# Designing a minibinder for acyl carrier protein from Rhizosolenia

Target, acyl carrier protein: MNESEIFEKVKKEICIQLPLNDPSKITRNSDYLNDLGADSLDVIELVMKFEYEFNMEINDRAASKIETVQDTIDYILKFQNKEILY

Starting minibinder: MKELMKKYDEIEKQLIKEAKEAVKLGKSEKDLHAIKMKYGKKLKKEVEKAAAENGVTDEKDIFIIMFPLMRKLKKQLNKQLKKLRKKLGLPN

This is the structural model for those sequences.
Amino acid sequence: MNESEIFEKVKKEICIQLPLNDPSKITRNSDYLNDLGADSLDVIELVMKFEYEFNMEINDRAASKIETVQDTIDYILKFQNKEILY
Amino acid sequence: MKELMKKYDEIEKQLIKEAKEAVKLGKSEKDLHAIKMKYGKKLKKEVEKAAAENGVTDEKDIFIIMFPLMRKLKKQLNKQLKKLRKKLGLPN
């Protein structure tokens, strides 16, 4: 799955979790807390949704470092690249 | 830690009870989300209290404690609601 496909899936999950009126406002540089109006509980919920969506495990320390949409994309890509190599 | 897990168990029971009642009354997904967030906030307060008693106040350390508990809470809630919706013939 390429970065653009990951971004679209992540954006859909964000729109389901957060009461955003306009999903086009979500950019790769959007900060969950500061730009998208998420609180820390929203971020925890999103991380768990991403684990399910991408069939992956995001440990607690990695989850605590995810601040932007791009951070999410980067982690998913890193996981998928490791899985491909093994 | 035992004291926190007792509070967790109480919060889990209250969340499941209120969420089941909301499903039975045909409440919206927005209403269910509000219930989940209410009990998530209650759990966060209990985690913060327990952490502070052990000298832990850093938000990242609080997040690390919260994450597995919220994961457990969501898993149990989703299991119970799926079971209830199936019993009532409601869509998932």
């Amino acid at each position: 799955m390429n970065e653009s496909e990951i971004f679209e899936k992540v954006k859909k999950e964000i729109c389901i979790q957060l009461p955003l009126n306009d999903p086009s406002k979500i950019t790769r540089n959007s900060d969950y807390l500061n730009d998208l109006g998420a609180d820390s509980l929203d971020v925890i919920e999103l991380v768990m949704k991403f684990e399910y969506e991408f069939n992956m495990e995001i440990n607690d320390r990695a989850a605590s470092k995810i601040e932007t949409v791009q951070d999410t994309i980067d982690y998913i890509l890193k996981f998928q690249n490791k899985e491909i190599l093994y | 830690m035992k004291e926190l897990m007792k509070k967790y168990d109480e919060i889990e029971k209250q969340l499941i009870k209120e969420a089941k009642e909301a499903v039975k009354l045909g409440k919206s997904e927005k209403d269910l989300h509000a219930i989940k967030m209410k009990y998530g906030k209650k759990l966060k307060k209990e985690v913060e209290k327990a952490a502070a008693e052990n000298g832990v106040t850093d938000e990242k350390d609080i997040f690390i404690i919260m994450f597995p508990l919220m994961r457990k809470l969501k898993k149990q809630l989703n299991k119970q609601l799926k079971k209830l919706r199936k019993k009532l013939g409601l869509p998932n």

All structures were computer models, and every effect on binding was predicted from them rather than measured.

## Design 1: H33N

Binder His33, in the second helix, grazed target Gln17. Changing it to asparagine had a neutral predicted effect, and the starting design remained the incumbent. Asn33 only brushed target Ile16 and Lys49, so neither side chain seemed to contribute much.

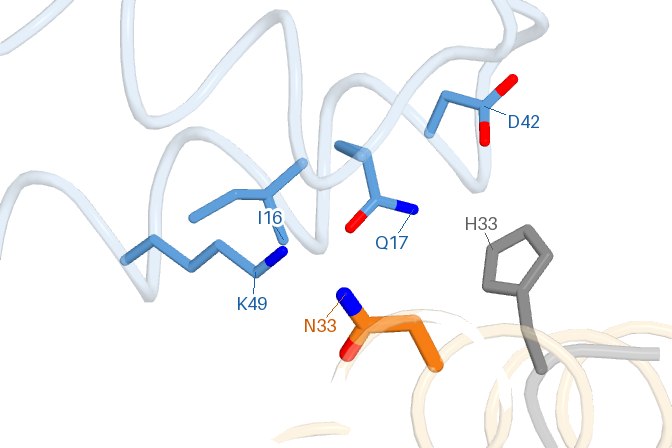
H33N near target Ile16, Gln17 and Lys49, with the old side chain gray, the new one orange and target residues blue. In every panel, a dashed line is a polar contact in that particular model; the text follows the consensus of the predictions, so the two can differ.

## Design 2: K36E and M66L

Binder Lys36 had no steady partner, while Met66, in the third helix, lightly touched target Leu41 and Ile44. The predicted effect was positive, and both changes entered the incumbent. Leu66 packed on Ile44, while binder Met37 gained contact with target Glu45 and binder Arg71 formed a salt bridge with target Asp60. Glu36 sat near the like charge of Glu45, making leucine's packing the more plausible benefit, though neither change was tested alone.

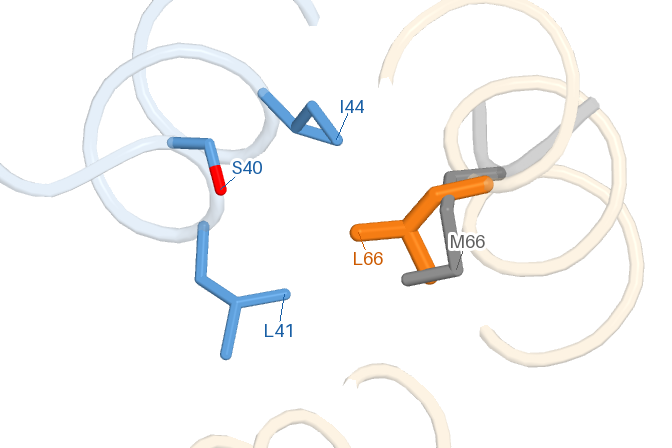
M66L beside target Ser40, Leu41 and Ile44.

## Design 3: G40L and F67L

Binder Gly40 skimmed target Leu41, and Phe67 lay across target Ile44, Val47, Met48, Asp60 and Ala63. Together, the two leucines had a negative predicted effect. Leu40 still hardly reached Leu41, and Leu67 kept only Ile44 and Asp60. The lost ring probably cost more than a regained salt bridge from binder Lys74 to target Glu45 repaid.

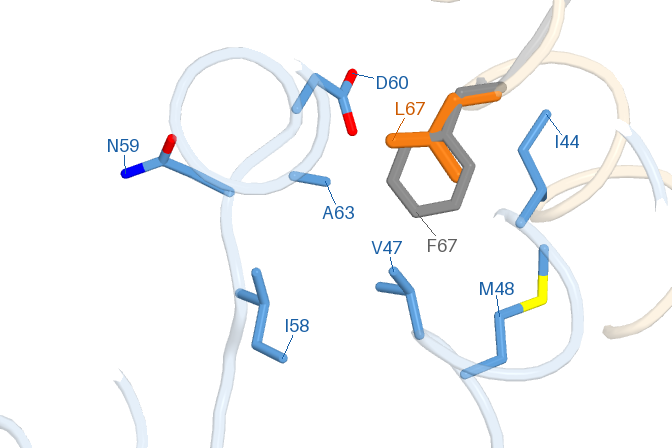
F67L among target Ile44, Val47, Met48, Asp60 and Ala63.

## Design 4: K74Y

Binder Lys74 rested against target Met48. With tyrosine there, the predicted effect was strongly negative. The complex could not be modelled reliably, but a flexible, positive side chain may suit the neighborhood of target Glu45 better than a rigid ring.

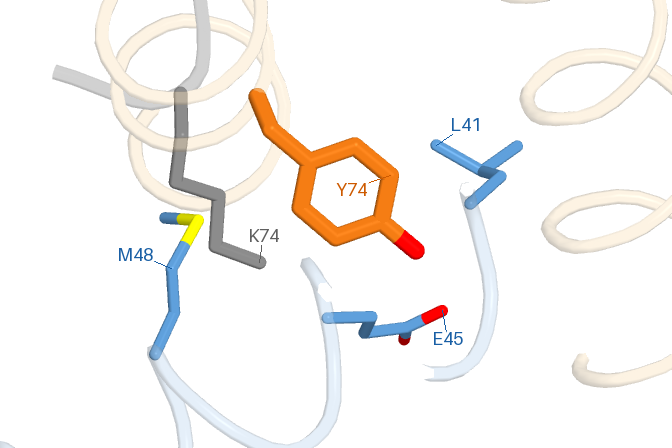
K74Y near target Leu41, Glu45 and Met48.

## Design 5: F67E

Glutamate replaced binder Phe67, which covered the patch around target Ile44, Val47 and Ala63. This produced a large negative predicted effect and no dependable pose. A carboxylate was presumably costly to bury on a nonpolar surface, especially beside target Asp60.

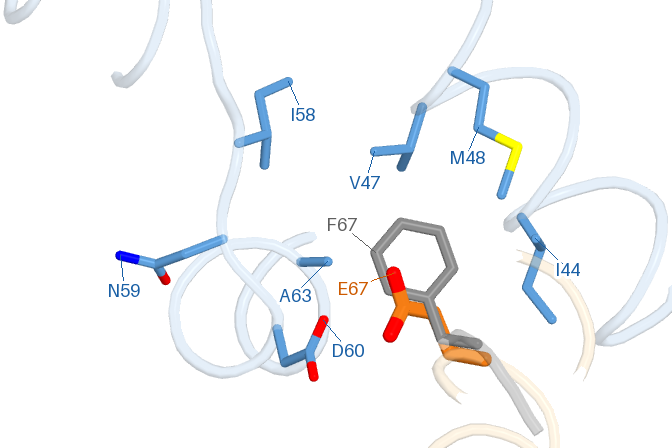
F67E with target Ile44, Val47, Asp60 and Ala63.

## Design 6: L66Q

Binder Leu66, packed against target Ile44, became glutamine. The predicted effect was negative, and the binder's placement became uncertain. A polar amide was probably a poor partner for isoleucine's hydrocarbon side chain.

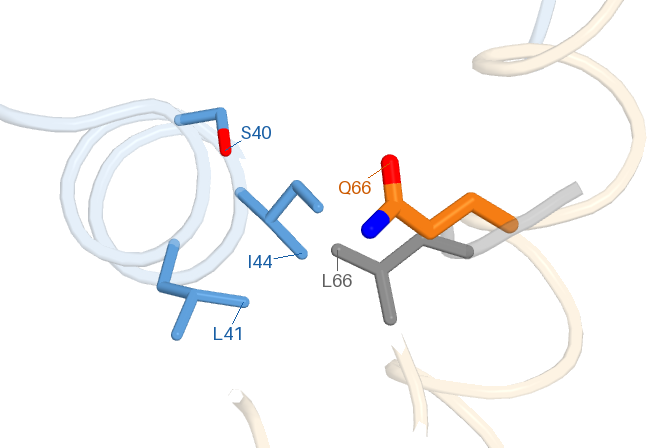
L66Q next to target Ser40, Leu41 and Ile44.

## Design 7: M37K and F63Y

Binder Met37 contacted target Leu41 and Glu45, and Phe63 nestled among target Val43, Ile44, Ala63 and Ser64. The pair of changes gave a negative predicted effect. Lys37 traded its packing for a salt bridge with target Asp42, while Tyr63 kept the same neighbors. Either the lost packing or an awkwardly buried hydroxyl could have been responsible.

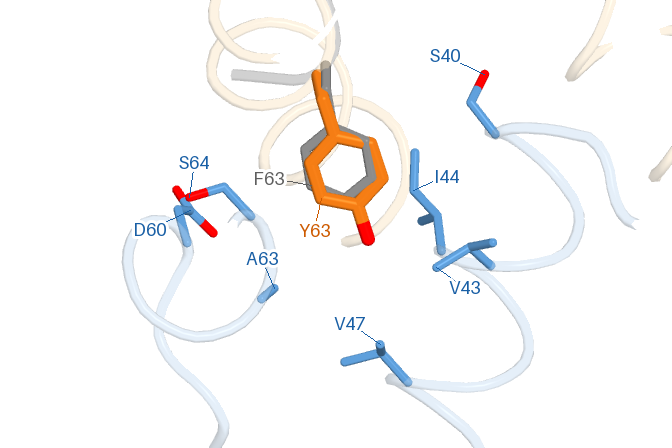
F63Y among target Val43, Ile44, Ala63 and Ser64.

## Design 8: E36D

Binder Glu36, close to target Glu45, was shortened to aspartate. The predicted effect was negative, with no trustworthy pose. The contacts offered no explanation, since both residues carry the same charge, although aspartate is generally less favorable in a helix.

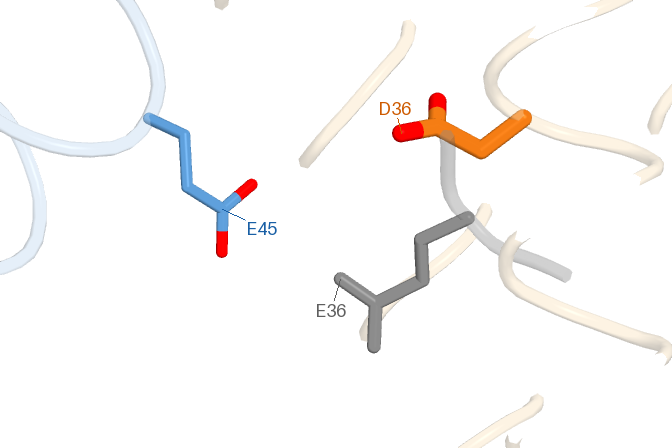
E36D near target Glu45.

## Design 9: F63W

Tryptophan took the place of binder Phe63, against target Val43, Ile44, Ala63 and Ser64. Its predicted effect was negative, and no clear binding arrangement emerged. The site may have had little room for anything larger than a phenyl ring.

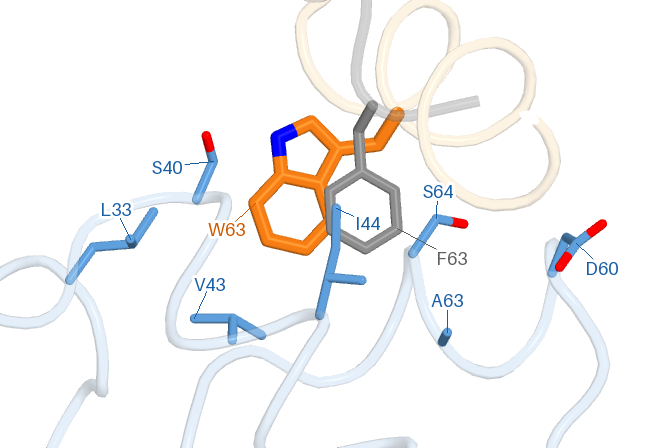
F63W surrounded by target Leu33, Val43, Ile44, Ala63 and Ser64.

## Design 10: L66E

Binder Leu66, in contact with target Ile44, was changed to glutamate. A negative effect was predicted, and the pose was unresolved. As with glutamine, the likely problem was a polar group facing a hydrophobic surface.

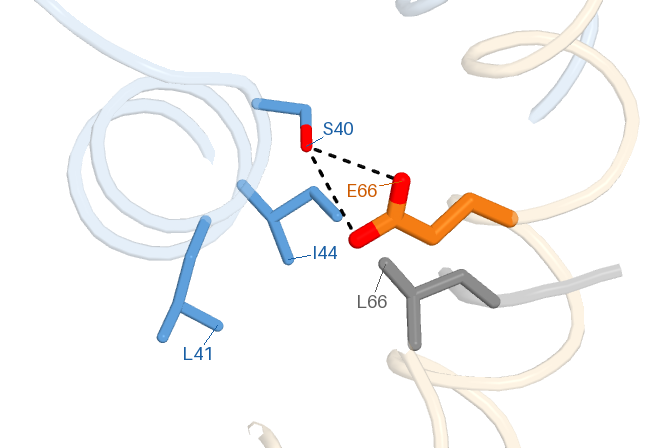
L66E beside target Ser40, Leu41 and Ile44.

## Design 11: E36D and I64V

Binder Glu36 lay near target Glu45, and binder Ile64 leaned on target Ser64. Shortening both had a negative predicted effect and left the docking uncertain. E36D had been unfavorable alone, so little could be inferred about valine.

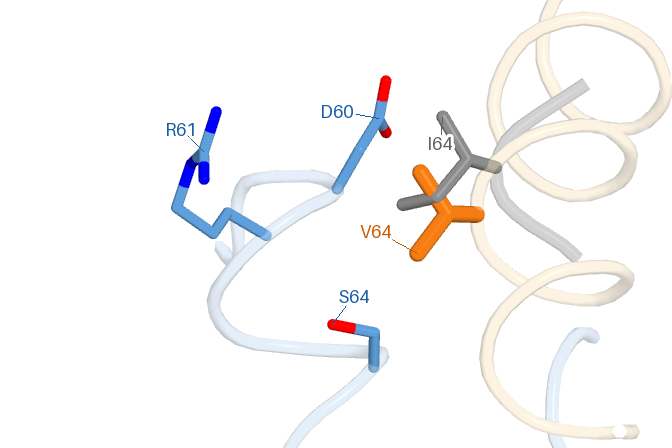
I64V near target Asp60, Arg61 and Ser64.

## Design 12: K74R

Arginine replaced binder Lys74, the neighbor of target Met48. The predicted effect was neutral, and lysine stayed. Arg74 preserved the Met48 contact and added a salt bridge with target Glu45. Either long, positive side chain apparently served, perhaps because an exposed ion pair gains little in competition with water.

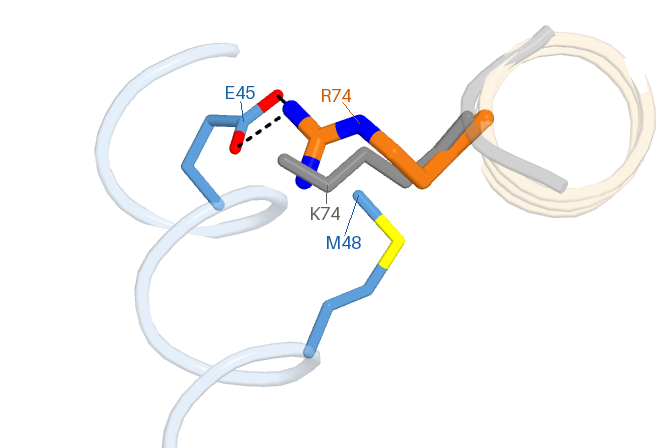
K74R with target Glu45 and Met48.

## Design 13: H33F and L66W

Binder His33 lay at the fringe near target Gln17, and Leu66 met target Ile44. With aromatic replacements at both, the predicted effect was sharply negative, and no convincing pose was found. Tryptophan may have crowded the surface that leucine fitted, but Phe33 could also have contributed.

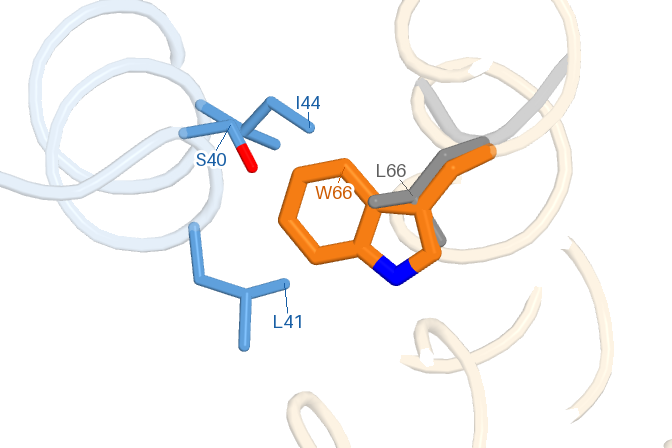
L66W laid onto the incumbent's pose, beside target Ser40, Leu41 and Ile44.

## Design 14: M37K

This time binder Met37, touching target Leu41 and Glu45, became lysine alone. The predicted effect was negligible, and methionine was retained. Lys37 formed salt bridges with target Asp39 and Asp42, apparently offsetting the lost packing, while binder Arg71 exchanged its bridge to target Asp60 for contact with Met48. This pointed to F63Y as the likelier liability in design 7.

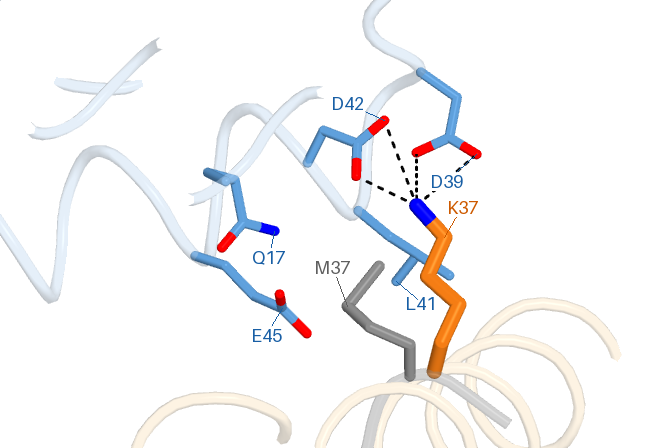
M37K near target Asp39, Leu41, Asp42 and Glu45.

## Design 15: P68Q

Binder Pro68, within the third helix, sat against target Asp60. Glutamine there had a strongly positive predicted effect and joined the incumbent. Gln68 hydrogen-bonded to Asp60, and binder Ile64 now packed on that residue too. Binder Arg71 lost its bridge to Asp60, and Phe67 its contact with target Met48. The gain probably came from giving the carboxylate a hydrogen-bond donor, and perhaps from restoring the helical backbone NH that proline lacks.

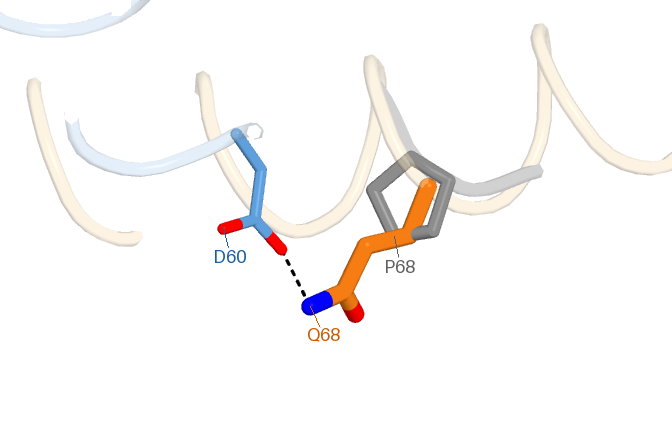
P68Q beside target Asp60.

## Design 16: G40L

Binder Gly40, which scarcely touched target Leu41, became leucine without an accompanying change. The predicted effect was neutral, so glycine remained. Binder Leu40, Lys44 and Leu66 all packed on Leu41, and Phe67 reached target Asn59, while binder Met37 lost target Glu45. Why the extra packing brought no benefit was unclear, but leucine's tolerance here supported F67L as the main cost in design 3.

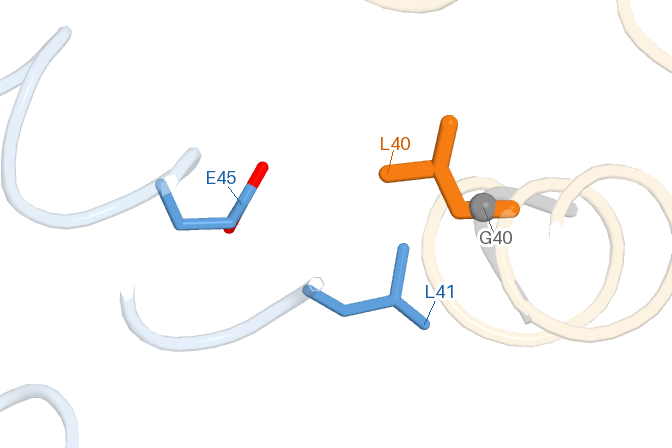
G40L near target Leu41 and Glu45.

## Design 17: G40K

Lysine was placed at binder Gly40, just within reach of target Leu41. The predicted effect came out negative. Lys40 packed on Leu41 and formed a salt bridge with target Glu45, while binder Met37 again lost that glutamate. The contacts did not account for the decline, though stripping water from the charged group may have cost more than the bridge returned.

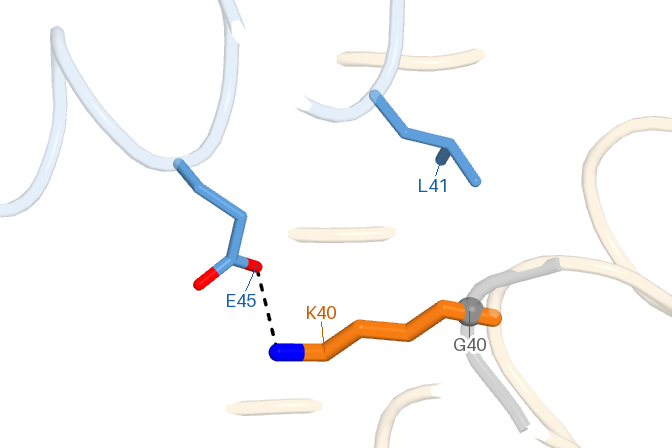
G40K with target Leu41 and Glu45.

## Design 18: M70R

Binder Met70 lay on target Leu41 and Ile44. Arginine gave a positive predicted effect and was carried forward. Arg70 kept both contacts, extended to target Met48 and formed a salt bridge with Glu45. Its hydrocarbon stem probably did methionine's job while its charged tip reached the neighboring acid.

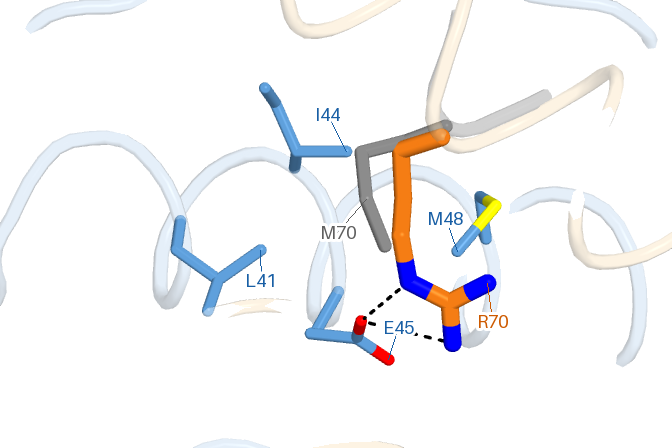
M70R among target Leu41, Ile44, Glu45 and Met48.

## The final design

Design 18 was the best overall, carrying K36E, M66L, P68Q and M70R. Its interface was modelled with confidence, and its predicted binding was far better than that of the starting design.

Final minibinder: MKELMKKYDEIEKQLIKEAKEAVKLGKSEKDLHAIEMKYGKKLKKEVEKAAAENGVTDEKDIFIILFQLRRKLKKQLNKQLKKLRKKLGLPN

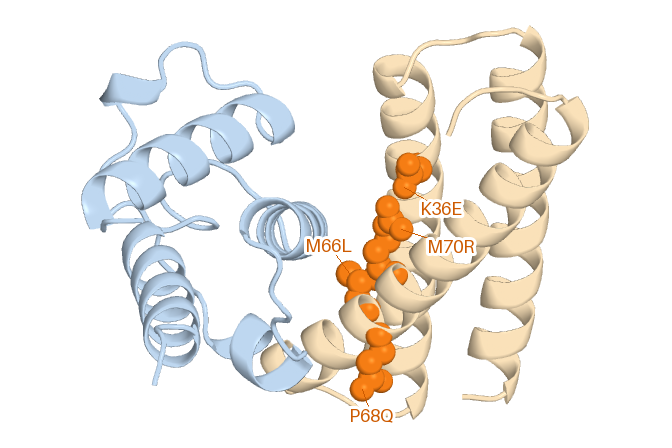
The final complex, with the target pale blue, the binder pale orange and side chains that differ from the start shown as orange spheres.

## What this target wants from a binder

The predictions favored a binder helix laid over the hydrophobic patch around target Ile44. Phenylalanine was preferred at binder positions 63 and 67, covering that residue and target Val43, Val47 and Ala63, with leucine alongside at position 66.

Around this center, the models favored polar partners for the target's acids: binder Gln68 for Asp60, and Arg70 for Glu45. Binder Arg71, never varied, paired with target Glu51 and hydrogen-bonded to the backbone of Ile58. Position 74 accepted lysine or arginine, and position 37 methionine or lysine.

The predictions argued against polar residues at binder position 66, a smaller or acidic residue at 67, a larger ring at 63, proline at 68, tyrosine at 74, aspartate at 36 and lysine at 40. An added salt bridge was not enough in itself, as those from positions 37, 40 and 74 brought no predicted gain. The one from Arg70, which also preserved and extended hydrophobic packing, accompanied a predicted improvement.